The target is a TIR domain-containing protein from Bacillota.

Target sequence: MVKVFLSCSSHDQTYIKYIIDDLRTLPEKYKLFYFLPPYKKDIPIDNIIERLYDIDLFILFITNNSLNSQFVQRELSQAIYLNNLNRIKEICPISLDNSIDVFKDSRIPEYIKNRIYLSESPLETVQIVRNFILNY

Starting antibody Fv, numbered sequentially along each chain: VH: QVQLVQSGAEVKKPGASVKVSCKASGYIFTNYYINWVRQAPGQGLEWMGDISAYNGKTQYDKKFQGRVTMTRDTSISTAYMELSRLRSDDTAVYYCARDSGAARFRLYLGVWGQGTTVTVSS VL: DIQMTQSPSFLSASVGDRVTITCRASQGIGPLLAWYQQKPEKAPKRLIYLTQILSSGVPSRFSGSGSGTEFTLTISSLQPEDFATYYCQQGYDGSITFGQGTKLEIK

Computed backbone of the complex, before any changes:
Amino acid sequence: MVKVFLSCSSHDQTYIKYIIDDLRTLPEKYKLFYFLPPYKKDIPIDNIIERLYDIDLFILFITNNSLNSQFVQRELSQAIYLNNLNRIKEICPISLDNSIDVFKDSRIPEYIKNRIYLSESPLETVQIVRNFILNY
Amino acid sequence: QVQLVQSGAEVKKPGASVKVSCKASGYIFTNYYINWVRQAPGQGLEWMGDISAYNGKTQYDKKFQGRVTMTRDTSISTAYMELSRLRSDDTAVYYCARDSGAARFRLYLGVWGQGTTVTVSS
Amino acid sequence: DIQMTQSPSFLSASVGDRVTITCRASQGIGPLLAWYQQKPEKAPKRLIYLTQILSSGVPSRFSGSGSGTEFTLTISSLQPEDFATYYCQQGYDGSITFGQGTKLEIK
């Protein structure tokens, strides 16, 4: 079982749901975790950070919305910590917004700046995510 | 909109140097690497190396190590490639091309300059 | 060093034909392969990257497939504007290597 966490802002949900819909064709050994509306009542929000201890792959969708999200920033900080301990095996940051200067933007931690994929379209984003997951 | 515009054709004698410029527009220059690729007449594409537009760090193919210098000026969004101790077999079209920007997967040259013809003859 | 070998080196075909060009890597490169089209006296144009993603504006008659060491570029119905030289390219080992090219001419 490979556990994949998708870190994103709910304000980007239309874009991210397109990506998630494509990912339904992944083999069942891959399990996706994400928090987008409508929310399930049975999953406590406070457990999101603790869930990361059990995650293999962390994918961050970079937009102005996600970089301004306190929840996304907490998830990212925890993922970096766990990647540095070899508990999260890979972090895949993907910028969806070509207006963001990925090296100068202070909301982006130094740890990930040299790992960022720049995506030009939703179709490219899908392929980057699929290749990242399937080549693990 | 996204564009790389190179300097004009050059004619050089053996032993001289040439410096080709590549001016970028329509995107955040520092987000990407600039690659240099050459093509001798009737031949295929030959990668020479790349440079980070952000910090200027370079990587050169071993065939050019010691003869090539790649630089950039972020204030005018321009990359440069200088090839020294020119020989007649350096006659080629020299291209700059924009990389994908991801350090682990810098593989896809999506935007190319128009090319600069460098002729080396006595 | 990763070597890229294209096959065939030269191909003659008619408008409407289905054309396949093959690229072989000397070692596994995962999906890290791109295809370029170059017309005489023009810069190369990226057609496909990550093995199968079409660049913006590339017609859907172009497709890519493969993994590891074997990759193909397919043109499903050849058009007059498709006569060009085609290059594959790897970037797996931190450097870039091009195949030797395949020249596609009209029959």

Every structure described here, and every gain, loss or tie in binding, is computed rather than measured.

Trial 1 makes heavy-chain F105N, and this binder should bind the target more avidly than its parent, the starting design. Heavy-chain Phe105, in CDR-H3, rests against target Tyr117. Asn keeps that contact and adds a hydrogen bond to the backbone of target Leu118, while heavy-chain Ala102 and Arg104 settle against target Leu118 and Arg115, respectively. A small amide probably suits this strand because it can engage the backbone as a phenyl ring cannot. F105N is carried forward.

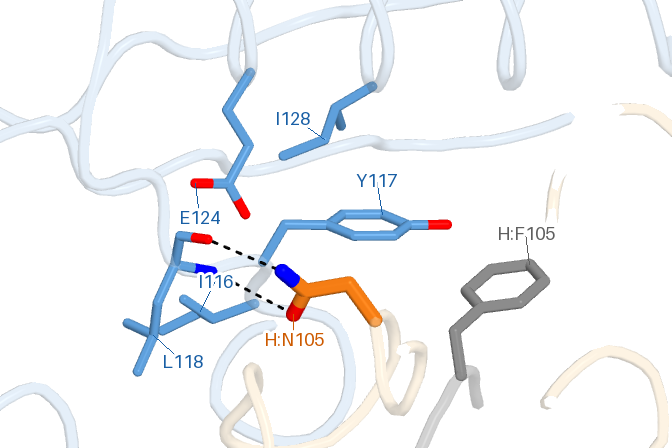
Heavy-chain F105N near target Tyr117 and Leu118, with the old side chain in gray, the new one in orange and target residues in blue. Only one of the repeated predictions is pictured each time, with dashes for its possible hydrogen bonds; the text counts only contacts that most of the models share.

With heavy-chain N31W in place, the trial 2 binder is predicted to underperform the parent badly. In CDR-H1, Asn31 hydrogen-bonds to the backbone of target Ile100 and Val102. The Trp variant cannot be placed reliably on the target, plausibly because a bulky indole cannot reproduce the amide's close fit to this loop. Asn31 stays.

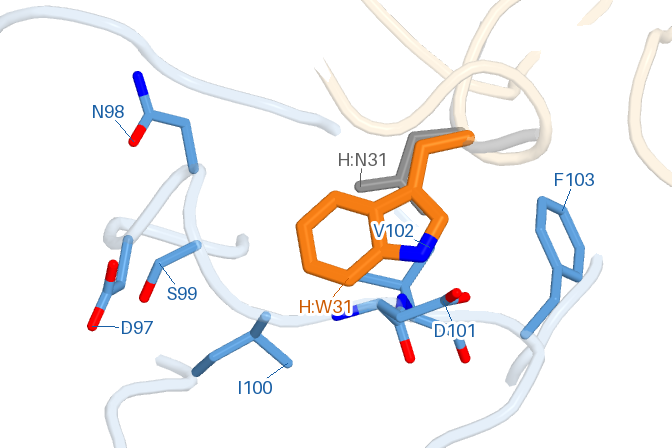
Heavy-chain N31W, overlaid on the parent's pose, beside target Ile100, Asp101 and Val102.

In trial 3, heavy-chain G101M pushes predicted binding sharply downward. Gly101 of CDR-H3 only grazes target Leu118, and the Met variant yields no trustworthy complex. The loop may need glycine's flexibility, or may have little room for a side chain here. The mutation is dropped.

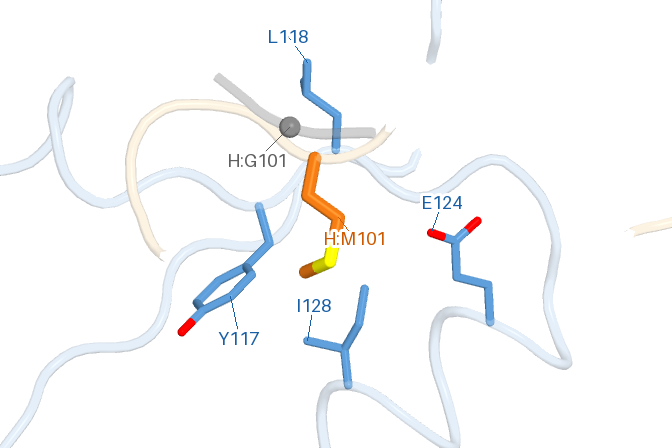
Heavy-chain G101M with target Tyr117, Leu118, Glu124 and Ile128.

Trial 4 combines heavy-chain I28K/A102M, and the binder should bind far less avidly than the parent. Ile28 of CDR-H1 lies along target Ser99, Ile100 and Asp101, while Ala102 of CDR-H3 sits against target Phe103 and Leu118. The variant's binding mode is uncertain. Lys may pack poorly on the loop and Met may overfill the space around alanine, but their effects cannot be separated. Neither is kept.

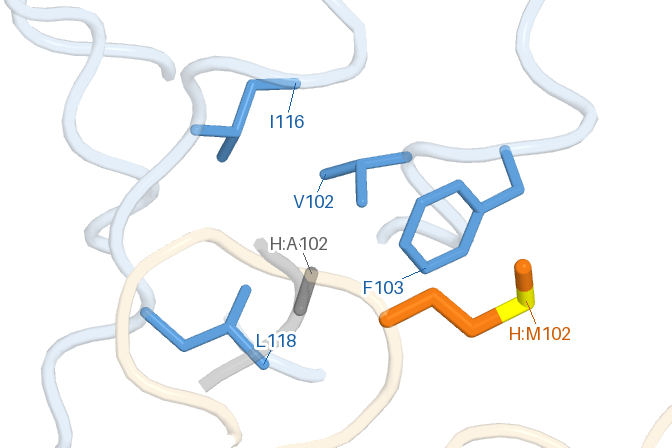
Heavy-chain A102M among target Val102, Phe103, Ile116 and Leu118.

With heavy-chain Y54F/light-chain L32Y in place, the trial 5 binder is expected to outperform the parent. Heavy-chain position 54, in CDR-H2, contacts target Phe103 with or without its hydroxyl. In CDR-L1, Leu32 has no consistent partner, whereas Tyr reaches target Asn131 with a hydrogen bond. Heavy-chain Arg104 also gains a backbone-to-backbone hydrogen bond with target Ile116, and light-chain Ile53 leaves target Gln127. The new bond to the helix is a plausible source of the gain, though neither mutation is tested alone. Both enter the parent.

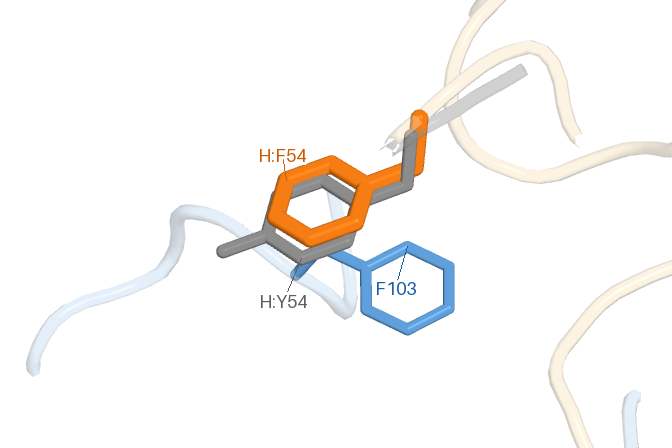
Heavy-chain Y54F next to target Phe103.

Heavy-chain F54N, in trial 6, basically leaves predicted binding where it is. Asn lies against target Phe103 just as Phe does, which suggests that this contact does not require an aromatic ring on the binder. With no clear advantage to the change, the parent retains Phe54.

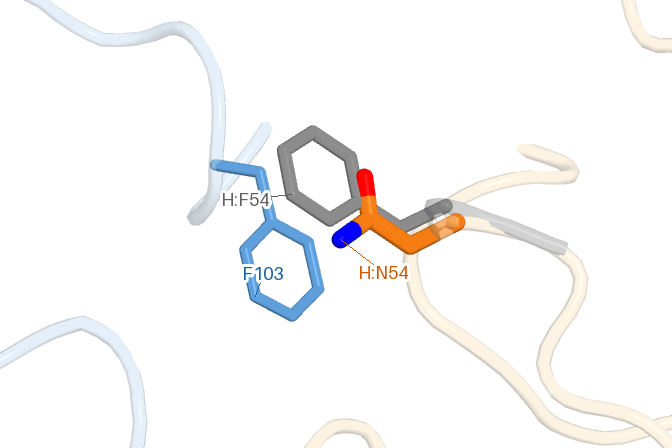
Heavy-chain F54N next to target Phe103.

The trial 7 binder, with heavy-chain S100I, should bind much less avidly than the parent. Ser100 of CDR-H3 makes only glancing contact with target Leu118, yet the Ile variant has no dependable placement. A larger, hydrophobic side chain may crowd the loop and alter its shape. Ser100 is retained.

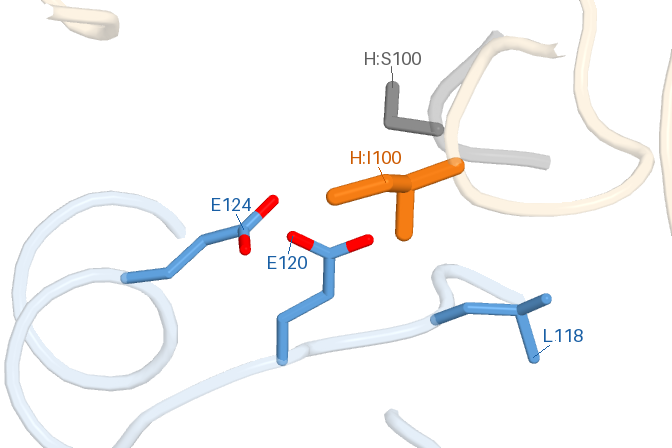
Heavy-chain S100I, overlaid on the parent's pose, with target Leu118, Glu120 and Glu124.

With heavy-chain A102G in place, the trial 8 binder is predicted to outperform the parent by a wide margin. Ala102 presses on target Leu118, whereas Gly merely brushes target Phe103, Ile116 and Leu118. The new contacts come from its CDR-H3 neighbours: heavy-chain Ala103 meets target Phe103, and heavy-chain Arg106 lies against target Tyr117 and hydrogen-bonds to the Leu118 backbone. Heavy-chain Asn105 gives up its contact with that tyrosine. Removing the methyl group probably lets the whole loop seat better along the strand. A102G is carried forward.

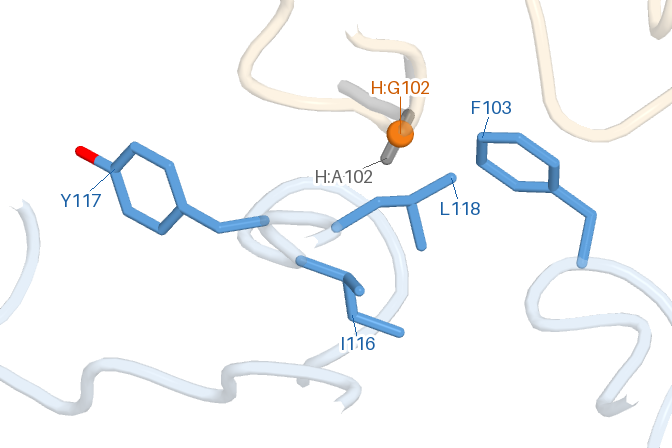
Heavy-chain A102G with target Phe103, Ile116, Tyr117 and Leu118.

In trial 9, heavy-chain R104E/R106W drives computed binding steeply downward. In the parent's CDR-H3, Arg104 runs along target Arg115, Ile116 and Tyr117 and pairs its backbone with that of Ile116. Heavy-chain Arg106 contacts target Tyr117 and Ile128, bonds to the Leu118 backbone and forms a salt bridge with Glu124. No reliable complex emerges for the variant. Trp cannot supply that salt bridge, and the shorter Glu may cover the strand less well, so either could contribute. Both arginines stay.

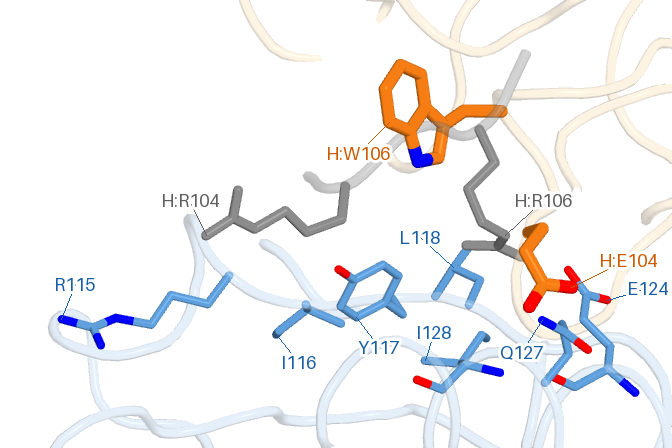
Heavy-chain R104E/R106W, overlaid on the parent's pose, with target Arg115 through Leu118, Glu124 and Ile128.

Trial 10 makes heavy-chain N31Y, which should leave the binder far less avid than the parent. Asn31 still bonds to the backbone of target Ile100 and Val102 in the parent, and with Tyr the docking becomes uncertain. Together with the Trp result, this suggests that the site needs a compact polar group and accommodates large rings poorly. The parent is unchanged.

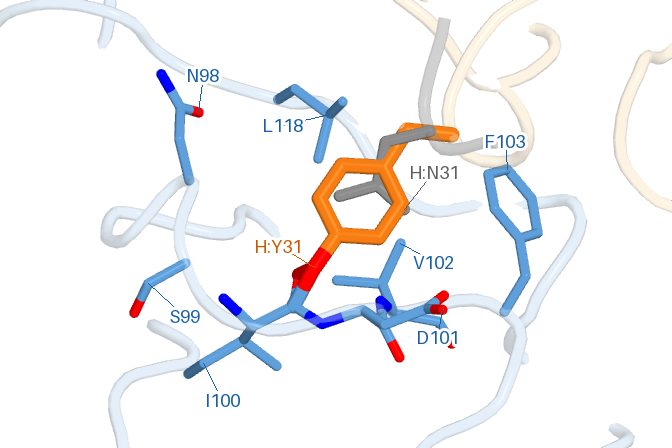
Heavy-chain N31Y beside the target loop from Asn98 to Phe103.

With heavy-chain G101F/light-chain P31N in place, the trial 11 binder is expected to fall far short of the parent. Heavy-chain Phe101 reaches target Ile128, where Gly only skims Leu118. In CDR-L1, Pro31 scarcely meets target Gln127, while Asn hydrogen-bonds to both Gln127 and Asn131. Heavy-chain Arg98 gains a salt bridge with target Glu120, and light-chain Tyr32 leans on Asn131. However, heavy-chain Ala103 loses target Phe103 and Asn114, and heavy-chain Arg104 loses target Arg115. Disturbed CDR-H3 seating may outweigh the additions, in keeping with G101M, although this pair isolates neither mutation. Both are dropped.

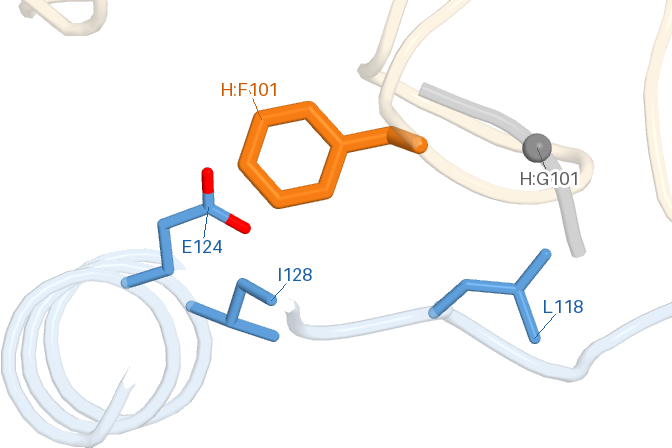
Heavy-chain G101F, with the parent overlaid on the variant's pose, near target Leu118, Glu124 and Ile128.

Heavy-chain R106T, in trial 12, pushes predicted binding downward. Thr holds no lasting contact with the target, so arginine's packing on target Tyr117 and Ile128, its bond to the Leu118 backbone and its salt bridge with Glu124 all go. Heavy-chain Ala103 and Asn105 pick up target Tyr117, but Ala103 releases target Phe103 and Asn114, and heavy-chain Phe54 releases target Lys104. The position appears to benefit from length and positive charge, and Arg106 stays.

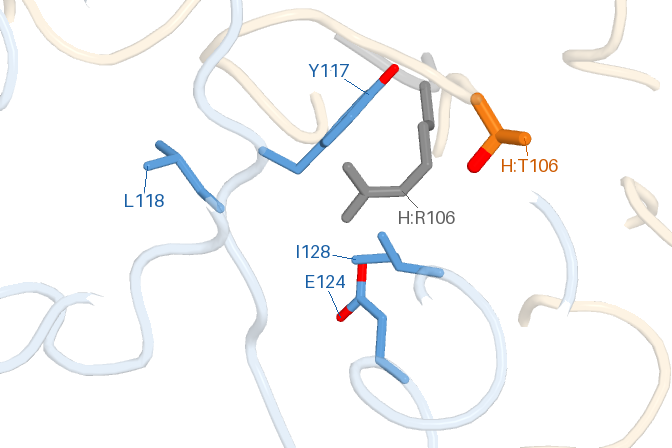
Heavy-chain R106T with target Tyr117, Leu118, Glu124 and Ile128.

The trial 13 binder, with heavy-chain S100Y/light-chain L50V, should bind much less avidly than the parent. Heavy-chain Ser100 is at the fringe of target Leu118, and Leu50 of CDR-L2 rests on target Gln127. The variant's position is too uncertain to assign contacts. Crowding by Tyr would agree with the S100I result, though the shorter Val may also lose touch with the helix. Neither mutation is kept.

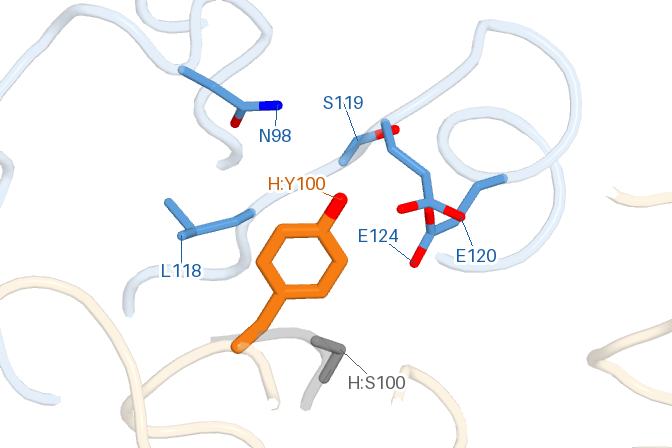
Heavy-chain S100Y, overlaid on the parent's pose, near target Leu118, Ser119, Glu120 and Glu124.

With heavy-chain I28V/light-chain Y49Q in place, the trial 14 binder is predicted to underperform the parent severely. Heavy-chain Val28 keeps target Ser99 and Asp101 but no longer reaches Ile100. Light-chain Tyr49, a framework residue, hydrogen-bonds to target Glu120 and lies against Glu124, whereas Gln keeps only a faint contact with Glu124. Heavy-chain Thr30 gains a hydrogen bond to target Asp101, and heavy-chain Arg98 a salt bridge to Glu120. Meanwhile, heavy-chain Ala103 and Arg104 and light-chain Ile53 lose their packing on target Phe103, Ile116 and Glu124, respectively. The smaller side chains may together loosen the interface, and the parent stands.

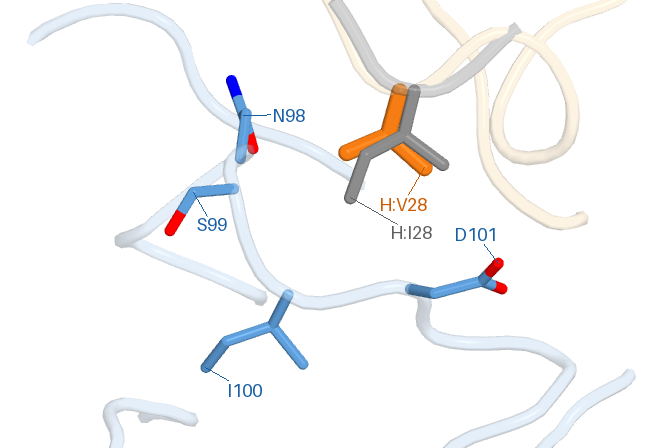
Heavy-chain I28V along target Asn98, Ser99, Ile100 and Asp101.

In trial 15, heavy-chain F54Y/A103I sends modelled binding sharply downward. Heavy-chain Tyr54 keeps target Phe103 but loses Lys104. In CDR-H3, Ile103 still touches target Phe103 and Asn114, but lacks alanine's contact with Arg115 and its backbone pairing with Ile116. Heavy-chain Arg104 stops packing against target Ile116 and sits near the like charge of Arg115, and heavy-chain Asn105 replaces Arg106 at target Tyr117 and Leu118. The branched Ile may shift the loop along the strand, though a contribution from Tyr54 cannot be excluded. Both are dropped.

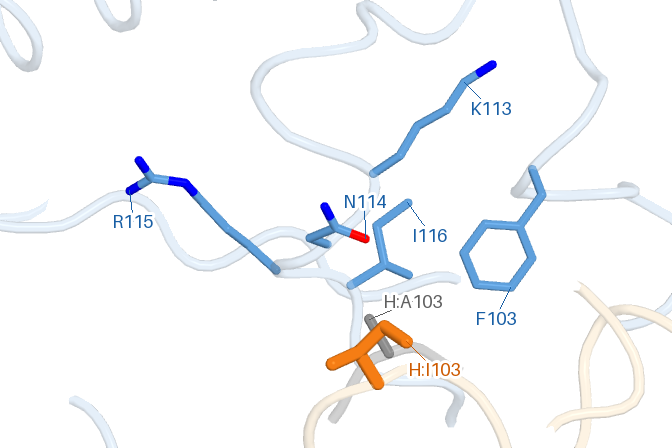
Heavy-chain A103I with target Phe103, Asn114, Arg115 and Ile116.

Trial 16 combines heavy-chain I28D/Y108W, and the binder should bind far less avidly than the parent. Heavy-chain Ile28 covers target Ser99 through Asp101, while Tyr108 of CDR-H3 hardly reaches target Glu124. The variant has no well-defined bound arrangement. Asp may sacrifice packing and repel target Asp101, and the contacts say little about what Trp does. The parent is kept.

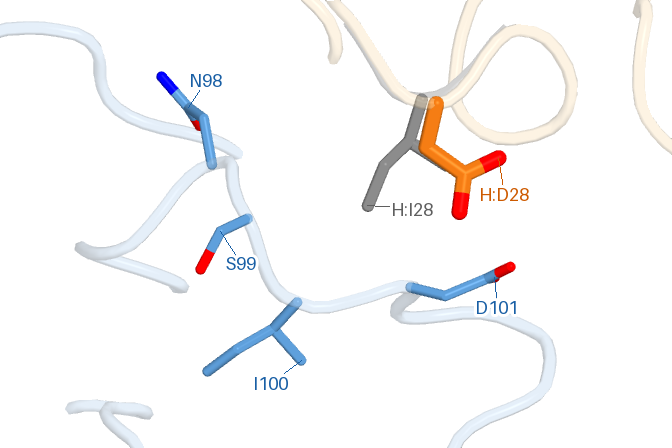
Heavy-chain I28D, overlaid on the parent's pose, beside target Asn98 through Asp101.

The best design overall comes from trial 8. It carries heavy-chain Y54F/A102G/F105N and light-chain L32Y, has a confidently modelled interface, and is predicted to bind far better than the starting design.

Final sequence: VH: QVQLVQSGAEVKKPGASVKVSCKASGYIFTNYYINWVRQAPGQGLEWMGDISAFNGKTQYDKKFQGRVTMTRDTSISTAYMELSRLRSDDTAVYYCARDSGGARNRLYLGVWGQGTTVTVSS VL: DIQMTQSPSFLSASVGDRVTITCRASQGIGPYLAWYQQKPEKAPKRLIYLTQILSSGVPSRFSGSGSGTEFTLTISSLQPEDFATYYCQQGYDGSITFGQGTKLEIK

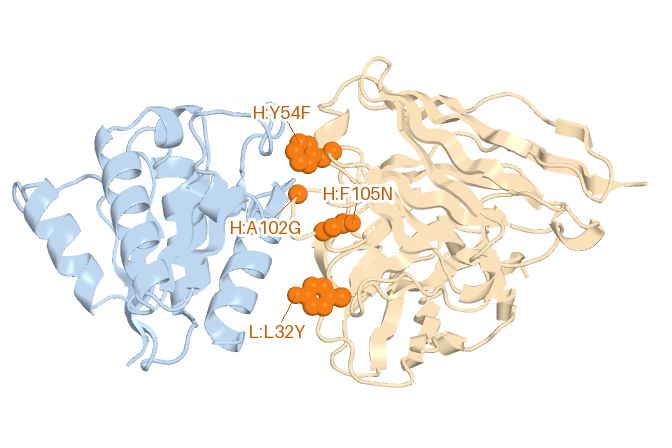
The whole final complex, with the target in pale blue, the binder in pale orange and side chains that differ from the start as orange spheres.

The predictions favor a binder whose CDR-H3 lies closely along target Asn114 through Leu118. Heavy-chain Ala103 and Arg104 pair their backbones with target Ile116, and the long, positive heavy-chain Arg106 links the strand to target Glu124 and Ile128 on the helix. Around them, the preferred heavy-chain residues are small: Ser100, Gly101 and Gly102, with Asn over Phe at 105. At the target loop from Ser99 to Lys104, the models favor a compact hydrogen-bonding Asn at heavy-chain 31 and, on the evidence of paired mutations only, a hydrophobic Ile at 28. Heavy-chain 54 accepts Phe or Asn about equally.

On the helical side, the favored design uses light-chain Tyr32 to hydrogen-bond with target Asn131, and light-chain Arg46 and Tyr49 to engage target Glu120. Light-chain Leu50 and Ile53 provide nonpolar packing across target Leu123, Glu124 and Gln127. None of these light-chain positions is tested alone.

The predictions argue against large aromatics at heavy-chain 31, added bulk at heavy-chain 100 through 103, and loss of heavy-chain Arg106. Extra hydrogen bonds or salt bridges elsewhere do not appear to compensate when CDR-H3 loses its fit.